Fitting a nanobody to an acidic site on nucleoid-associated protein GX894_07260

A surface crowded with carboxylates is costly to cover, because each one gives up water and needs a partner in return. This site on GX894_07260, a nucleoid-associated protein from Bacillota, mixes such groups with a hydrophobic patch and a glycine-rich loop. All structures and binding effects described here were computed, not measured.

Target sequence: MQKALQQLGKMQARMEKVQEELAEKTVTATAGGGAVTVEISGTLEVKKVTLDPETLEDREMLEDLLQAAFNEAIRKAQELSAQEMAKVAGDLKIPGLPGGLF

Starting nanobody: QVQLVESGGGLVQAGGSLRLSCAASGSISNFKSMGWYRQAPGKQRELVAAILKKGKIIYADSVKGRFTLSRDNAKNTVYLQMNSLKPEDTAVYYCNVRLKESYWGQGTQVTVSS

Backbone model:
């Protein structure tokens, strides 16, 4: 029981550390073969948006491409976050419990 | 005023090919873009391929390498050659021309069976 509470405290500290590290990790999504590129952090902060200048003449197409690129960027960032958090949960061991807390 | 007429859709087995055509009535010399979008049931409409004013061709990542957009300027016609078709390509395909306003065709159904 007492070691389980200590492992919960270590898990909380590791998760806080992972959240800080996710802010520095990025993923990149594109739409339209690179006409729109979005770089986003693991904490969903958009770091950079790059546009092909030729798309500026067609606002409606650019809007469609931006929507596709942002949605893909968000999906990738959420996948990265889930993968990193699963590593923390899987590393936690609680005596008497298979696989730790989860 | 621009009217768009699509043709070439149909039912095809996976791995097969179709060629879509879109004939435009009226002047499209001032187009911003022209090409094809598609919409599957329950999904948002998505860009498939478009040619921009200066000639650059943009493809959705999911169709790049399989689909080829081309244009016949003399006939005011844009074509979409679709090769290596997959069930995921099943959708209504819409021709689109963007001038000052956006013009759409009525859509042509493409169905790819397993």
């Amino acid at each position: 029981m007492q070691k389980a509470l200590q492992q919960l405290g270590k898990m909380q500290a590791r998760m806080e550390k992972v959240q800080e590290e996710l802010a520095e990790k990025t993923v990149t999504a594109t739409a339209g073969g690179g006409a729109v590129t979005v770089e986003i952090s693991g904490t969903l902060e958009v770091k950079k948006v790059t546009l092909d200048p030729e798309t500026l003449e067609d606002r409606e197409m650019l809007e469609d491409l931006l929507q596709a690129a942002f949605n893909e960027a968000i999906r990738k960032a959420q996948e990265l976050s889930a993968q990193e958090m699963a590593k923390v949960a899987g590393d936690l061991k609680i005596p008497g419990l298979p696989g730790g807390l989860f | 005023q621009v009217q768009l007429v699509e043709s070439g859709g149909g039912l095809v087995q996976a791995g097969g090919s179709l060629r879509l055509s879109c004939a435009a009535s009226g002047s499209i010399s001032n187009f911003k873009s022209m090409g094809w979008y598609r919409q599957a049931p329950g999904k948002q409409r998505e860009l498939v391929a478009a040619i921009l004013k200066k000639g650059k061709i943009i493809y959705a990542d999911s169709v790049k390498g399989r689909f080829t957009l081309s244009r016949d300027n003399a006939k005011n016609t844009v074509y979409l050659q679709m090769n290596s078709l997959k069930p995921e390509d099943t959708a209504v395909y819409y021709c689109n021309v963007r001038l000052k306003e956006s013009y759409w065709g009525q859509g042509t159904q493409v169905t790819v069976s397993s």

Residues are numbered sequentially along each chain, not by an antibody scheme. In the starting model, binder S33, Y37, K56 and R98 met the target's acidic residues, while binder L47, L52 and I58 gathered around target M61. Each mutant was made from the best design so far, and its substitutions were kept only where stated.

1. S33R replaced a CDR1 serine that hydrogen-bonded to target D58. The modelled interaction got weaker. The mutant could not be placed reliably on the target, suggesting that arginine was too bulky here despite its complementary charge.

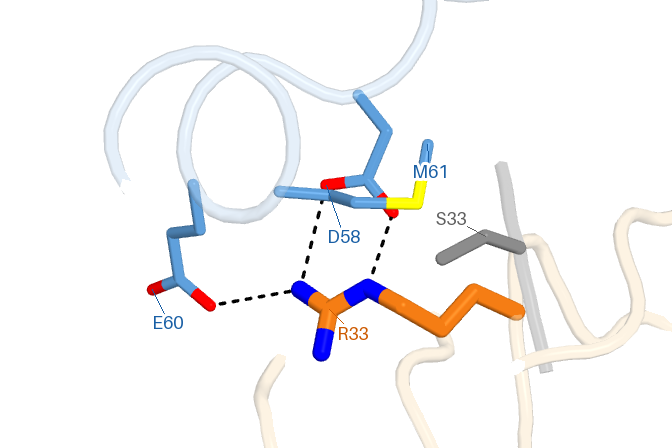
S33R is shown near target D58, E60 and M61, with the old side chain gray, the new one orange and target residues blue. The close-ups each come from a single predicted structure, whose polar contacts are dashed; the text follows the consensus of the predictions, so the two can differ.

2. L52F/S102R changed a CDR2 leucine lying against target E54 and M61, and a CDR3 serine that grazed target E60. The mutant was superior by the score, and both substitutions were kept. F52 additionally reached target T55, and R102 formed salt bridges with target D58 and E60. Together these gains probably outweighed the loss of hydrogen bonds to target T30 and G33.

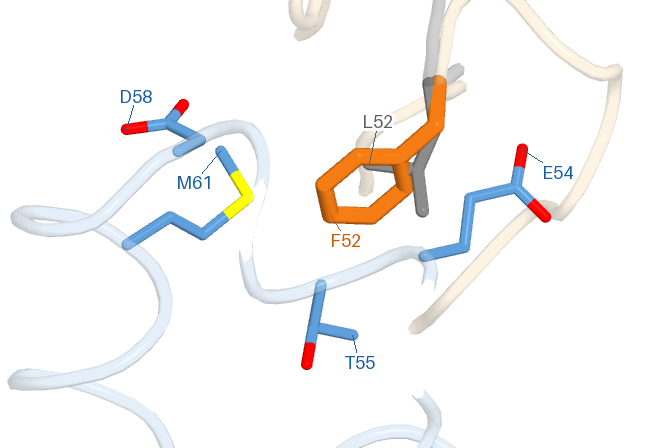
L52F is shown with target E54, T55, D58 and M61.

3. S29D/F52L/I58L altered a CDR1 serine with no steady partner, the phenylalanine on target E54, T55 and M61, and a CDR2 isoleucine on target G32, M61 and L65. Predicted binding was essentially unchanged. L52 gave up target T55, and L58 traded target L65 for A35, while the hydrogen bonds to target T30 and G33 returned. Gains and losses may have cancelled.

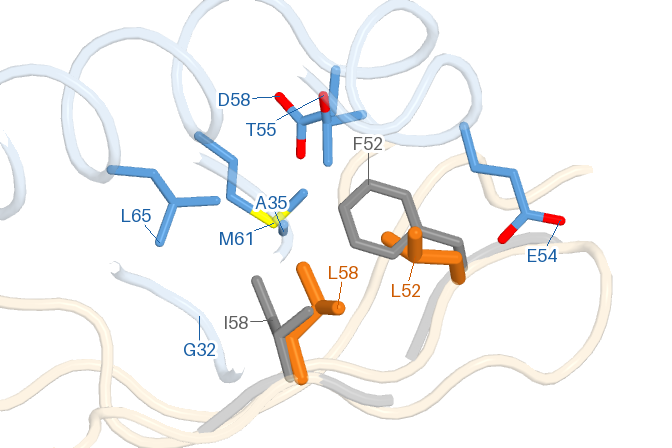
I58L and F52L appear with target G32, A35, T55, M61 and L65.

4. F52M/K54I/R98H replaced the same phenylalanine, a CDR2 lysine with a backbone hydrogen bond to target E54, and a CDR3 arginine paired with target D58 and E60. The modelled interaction got stronger, and all three were carried forward. M52 kept the phenylalanine's partners, I54 rested on target E54, and H98 hydrogen-bonded to target D58. Binder K56 also gained a salt bridge to target E54. A compact histidine may fit better beside R102 than another arginine, though no substitution was tested alone.

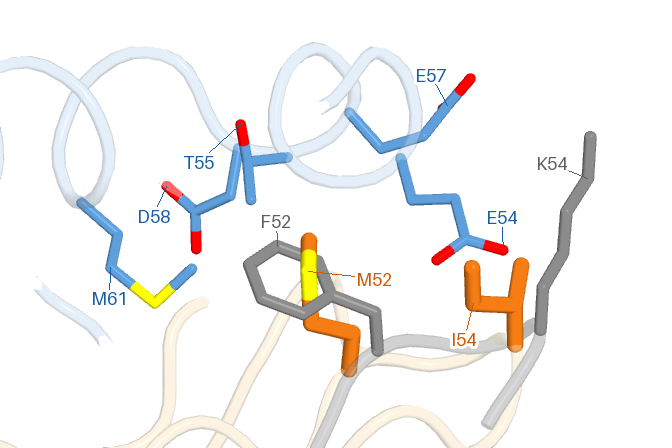
F52M and K54I appear with target E54, T55, E57 and M61.

5. I54Y/K56F put aromatic rings in place of the isoleucine on target E54 and the CDR2 lysine bridging target D52 and E54. By the score, the result was far inferior. Y54 found no steady partner, and F56 lay against both acids without balancing their charge. Losing the salt bridges was a likely cause.

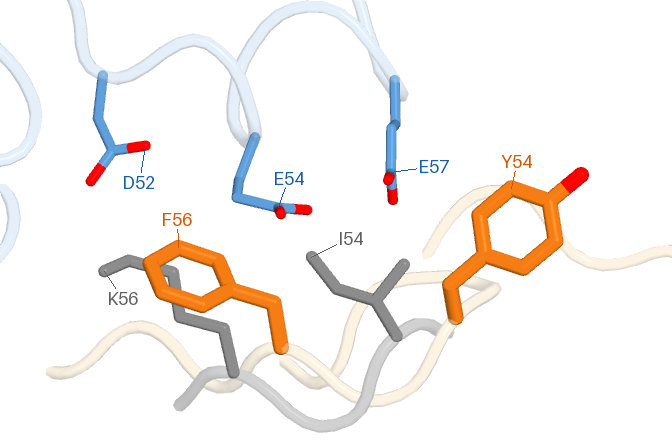
K56F and I54Y are drawn beside target D52, E54 and E57.

6. S33N exchanged the serine bonded to target D58 for a somewhat larger polar residue. Predicted binding weakened. N33 kept the hydrogen bond and touched target M61, while binder M52 slipped off target E54 and T55. Even modest extra bulk may have disturbed the local fit.

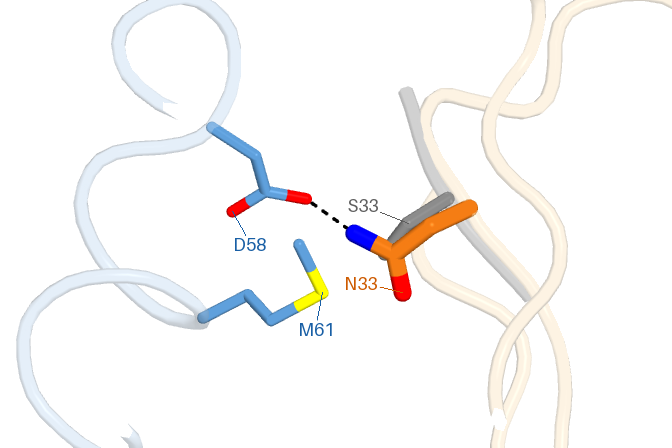
S33N is shown with target D58 and M61.

7. I54V/K56Q/R102K changed the isoleucine on target E54, the lysine paired with target D52 and E54, and the arginine now paired with target E60 and D64. The modelled interaction got much weaker. No dependable bound structure emerged, so the removal of the charge at binder position 56 is only a plausible explanation.

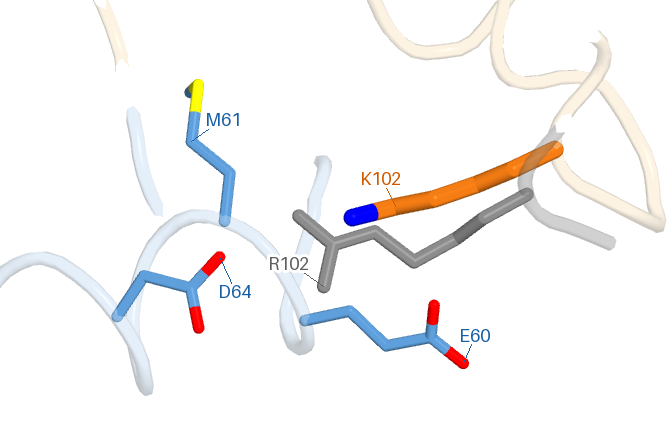
R102K is drawn near target E60, M61 and D64.

8. Y59T replaced a CDR2 tyrosine whose backbone hydrogen-bonded to that of target G33. The mutant was about level by the score and was not kept. T59 made the same bond, as might be expected for a contact that does not use the side chain.

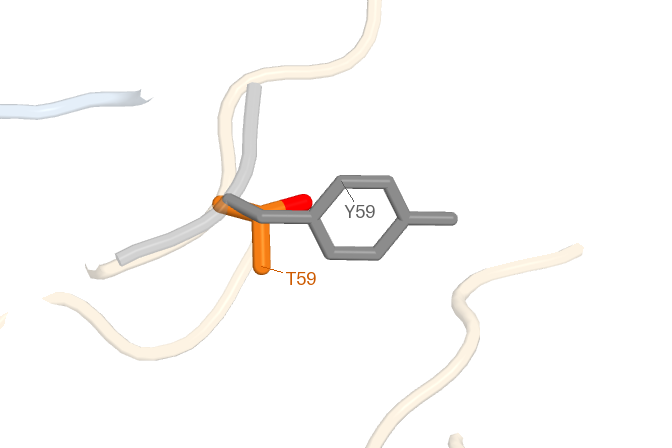
Y59T is shown with no target residue close enough to draw.

9. H98R/R102S restored the starting CDR3, removing the histidine bonded to target D58 and the arginine bridging target E60 and D64. Predicted binding became much weaker. R98 formed salt bridges with all three acids and S102 hydrogen-bonded to target E60, but CDR2 lost packing on target E54 and T55. The placement of the positive charge apparently mattered more than how many acids it reached.

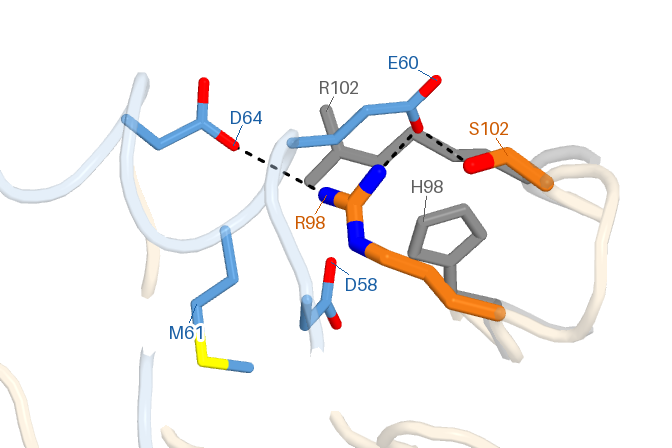
H98R and R102S appear with target D58, E60 and D64.

10. K32R/S33R/I58P changed two CDR1 residues touching target D58 and the isoleucine resting on target G32. This mutant was far inferior by the score, and its position on the target was uncertain. S33R had already hurt alone, and proline may also have distorted the CDR2 backbone.

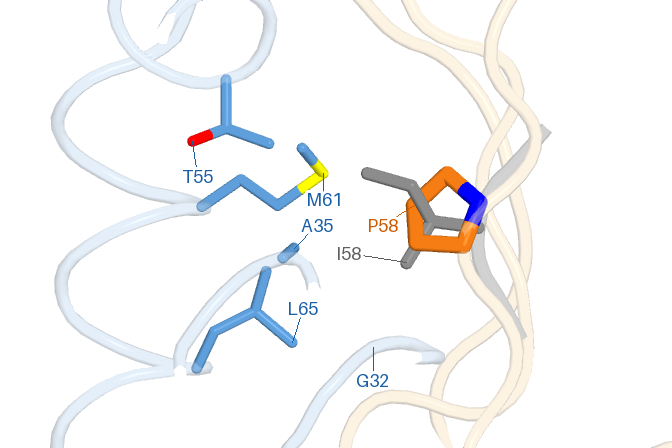
I58P is laid onto the earlier design's pose, near target G32, A35 and M61.

11. Y59L/R102K replaced the tyrosine bonded through its backbone to target G33 and the arginine paired with target E60 and D64. The modelled interaction got weaker. L59 preserved the backbone bond, but K102 kept a salt bridge only to target D64. Since position 59 had tolerated threonine, the likelier cause was losing arginine's broad guanidinium group, which can span neighbouring carboxylates.

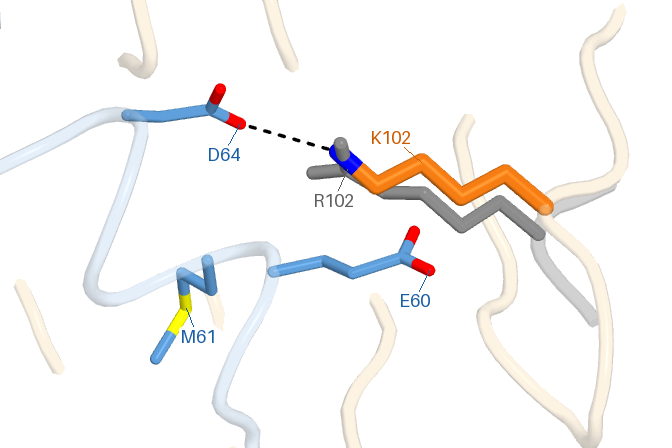
R102K is shown beside target E60, M61 and D64.

12. K32N/S33K/H98A altered three residues around target D58, of which the serine and histidine hydrogen-bonded to it. Predicted binding fell sharply, and no trustworthy complex was obtained. Alanine's side chain cannot hydrogen-bond, and lysine may have crowded position 33, but their effects could not be separated.

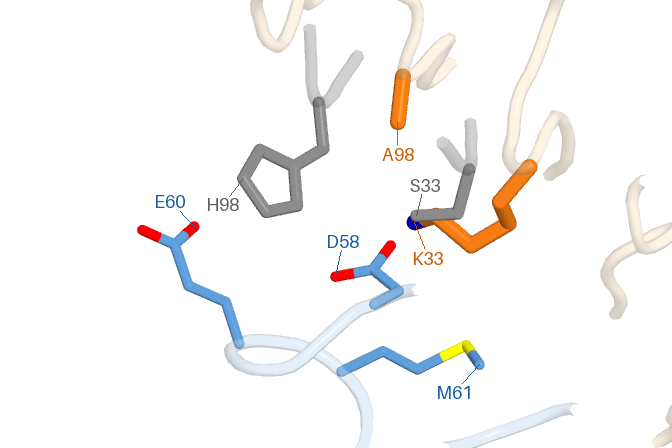
S33K and H98A are drawn with target D58, E60 and M61.

13. K56H/I58V shortened the lysine bridging target D52 and E54 and the isoleucine on target G32. The pair proved inferior by the score. V58 still touched target G32, whereas H56 offered a hydrogen bond to target E54 in place of the salt bridges. A mostly neutral histidine was probably a poorer partner for these acids.

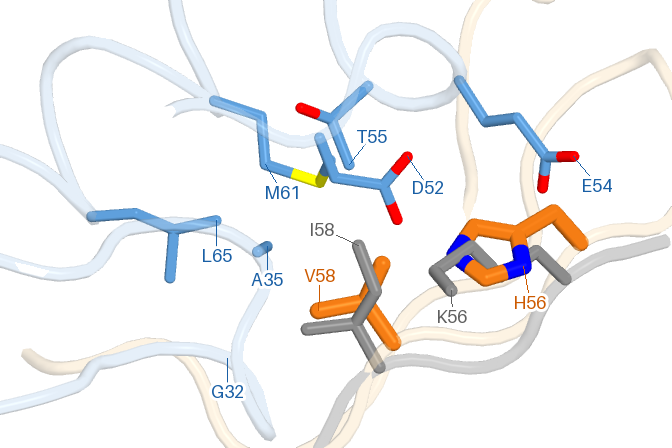
K56H and I58V appear with target G32, D52, E54 and M61.

14. I58E introduced a carboxylate where isoleucine had touched target G32. The modelled interaction got far weaker, with no well-defined binding arrangement. A negative charge would plausibly be repelled by target D52 and poorly solvated beside target A35 and M61.

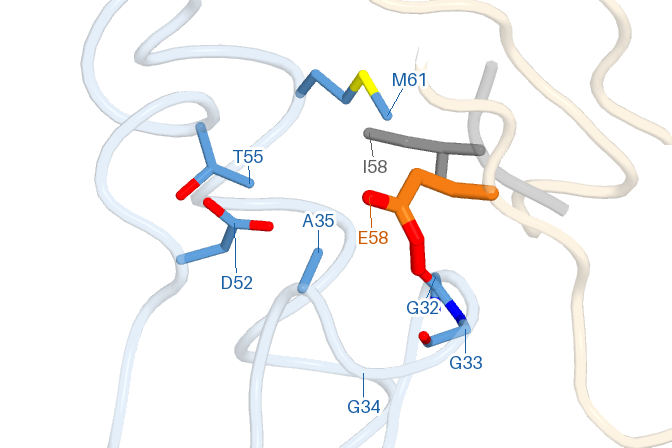
I58E is shown near target G32, A35, D52 and M61.

15. K32N/S33L replaced the lysine lying against target D58 and the serine hydrogen-bonded to it. By the score the mutant was much inferior, and its contacts could not be assigned reliably. Leucine adds bulk without a hydroxyl and asparagine removes a positive charge, so either could have contributed.

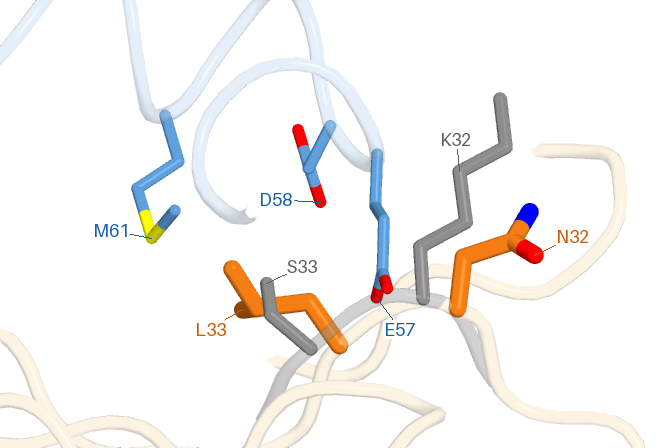
S33L and K32N are drawn beside target E57, D58 and M61.

16. K32R/R102M changed the lysine on target D58 and the arginine paired with target E60 and D64. Predicted binding was far weaker, and the model gave no credible placement. Methionine's inability to form salt bridges is a likely reason, although K32R was never tested alone.

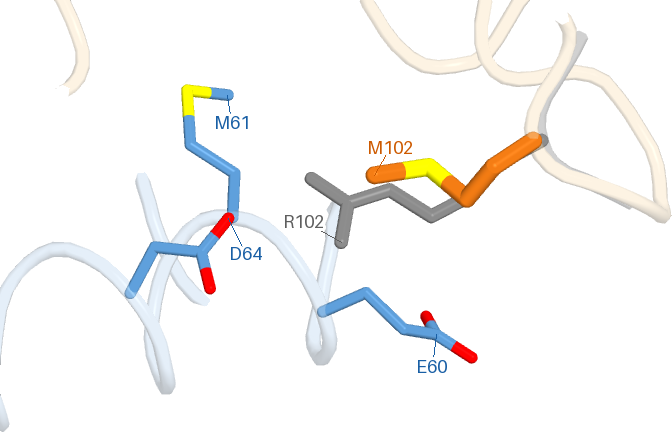
R102M appears with target E60, M61 and D64.

17. I58Y put a phenol ring in place of the isoleucine touching target G32. The modelled interaction got stronger, and the substitution was kept. Y58 lay across target A35, D52, T55 and M61, a mixed surface that probably suits a flat ring with a polar tip. This apparently outweighed binder Q44 losing its hydrogen bond to target Q67 and binder M52 leaving target E54 and T55.

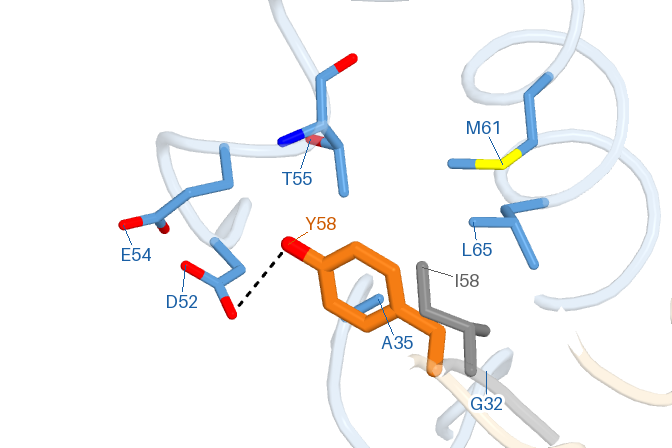
I58Y is shown with target G32, A35, D52, T55 and M61.

The best design overall carried L52M/K54I/I58Y/R98H/S102R. It was far superior to the starting nanobody by the score, and its interface was predicted with moderate confidence.

Final nanobody: QVQLVESGGGLVQAGGSLRLSCAASGSISNFKSMGWYRQAPGKQRELVAAIMKIGKIYYADSVKGRFTLSRDNAKNTVYLQMNSLKPEDTAVYYCNVHLKERYWGQGTQVTVSS

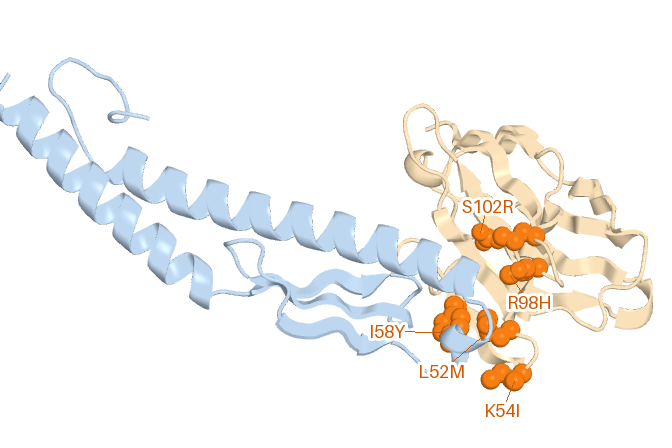
The whole final complex is shown with the target pale blue, the binder pale orange and side chains that differ from the start as orange spheres.

Against this target, the predictions favor positive charge at particular places: lysine at binder position 56, facing target D52 and E54, and arginine at 102, spanning target E60 and D64. Around target D58 they favor compact hydrogen-bonding residues, namely serine at binder position 33 and, alongside R102, histidine at 98. The evidence for S33 is the most direct, because the other positions changed only in combination.

For the hydrophobic patch around target M61, the predictions favor tyrosine at binder position 58, supported by a nonpolar residue such as methionine at 52. Binder Y37, L47 and D61 also contributed contacts but were never varied, while position 59 acted through its backbone and tolerated threonine. The changes to avoid, by these predictions, are extra bulk at binder position 33, an acid at 58, and loss of the charge at 56 or 102.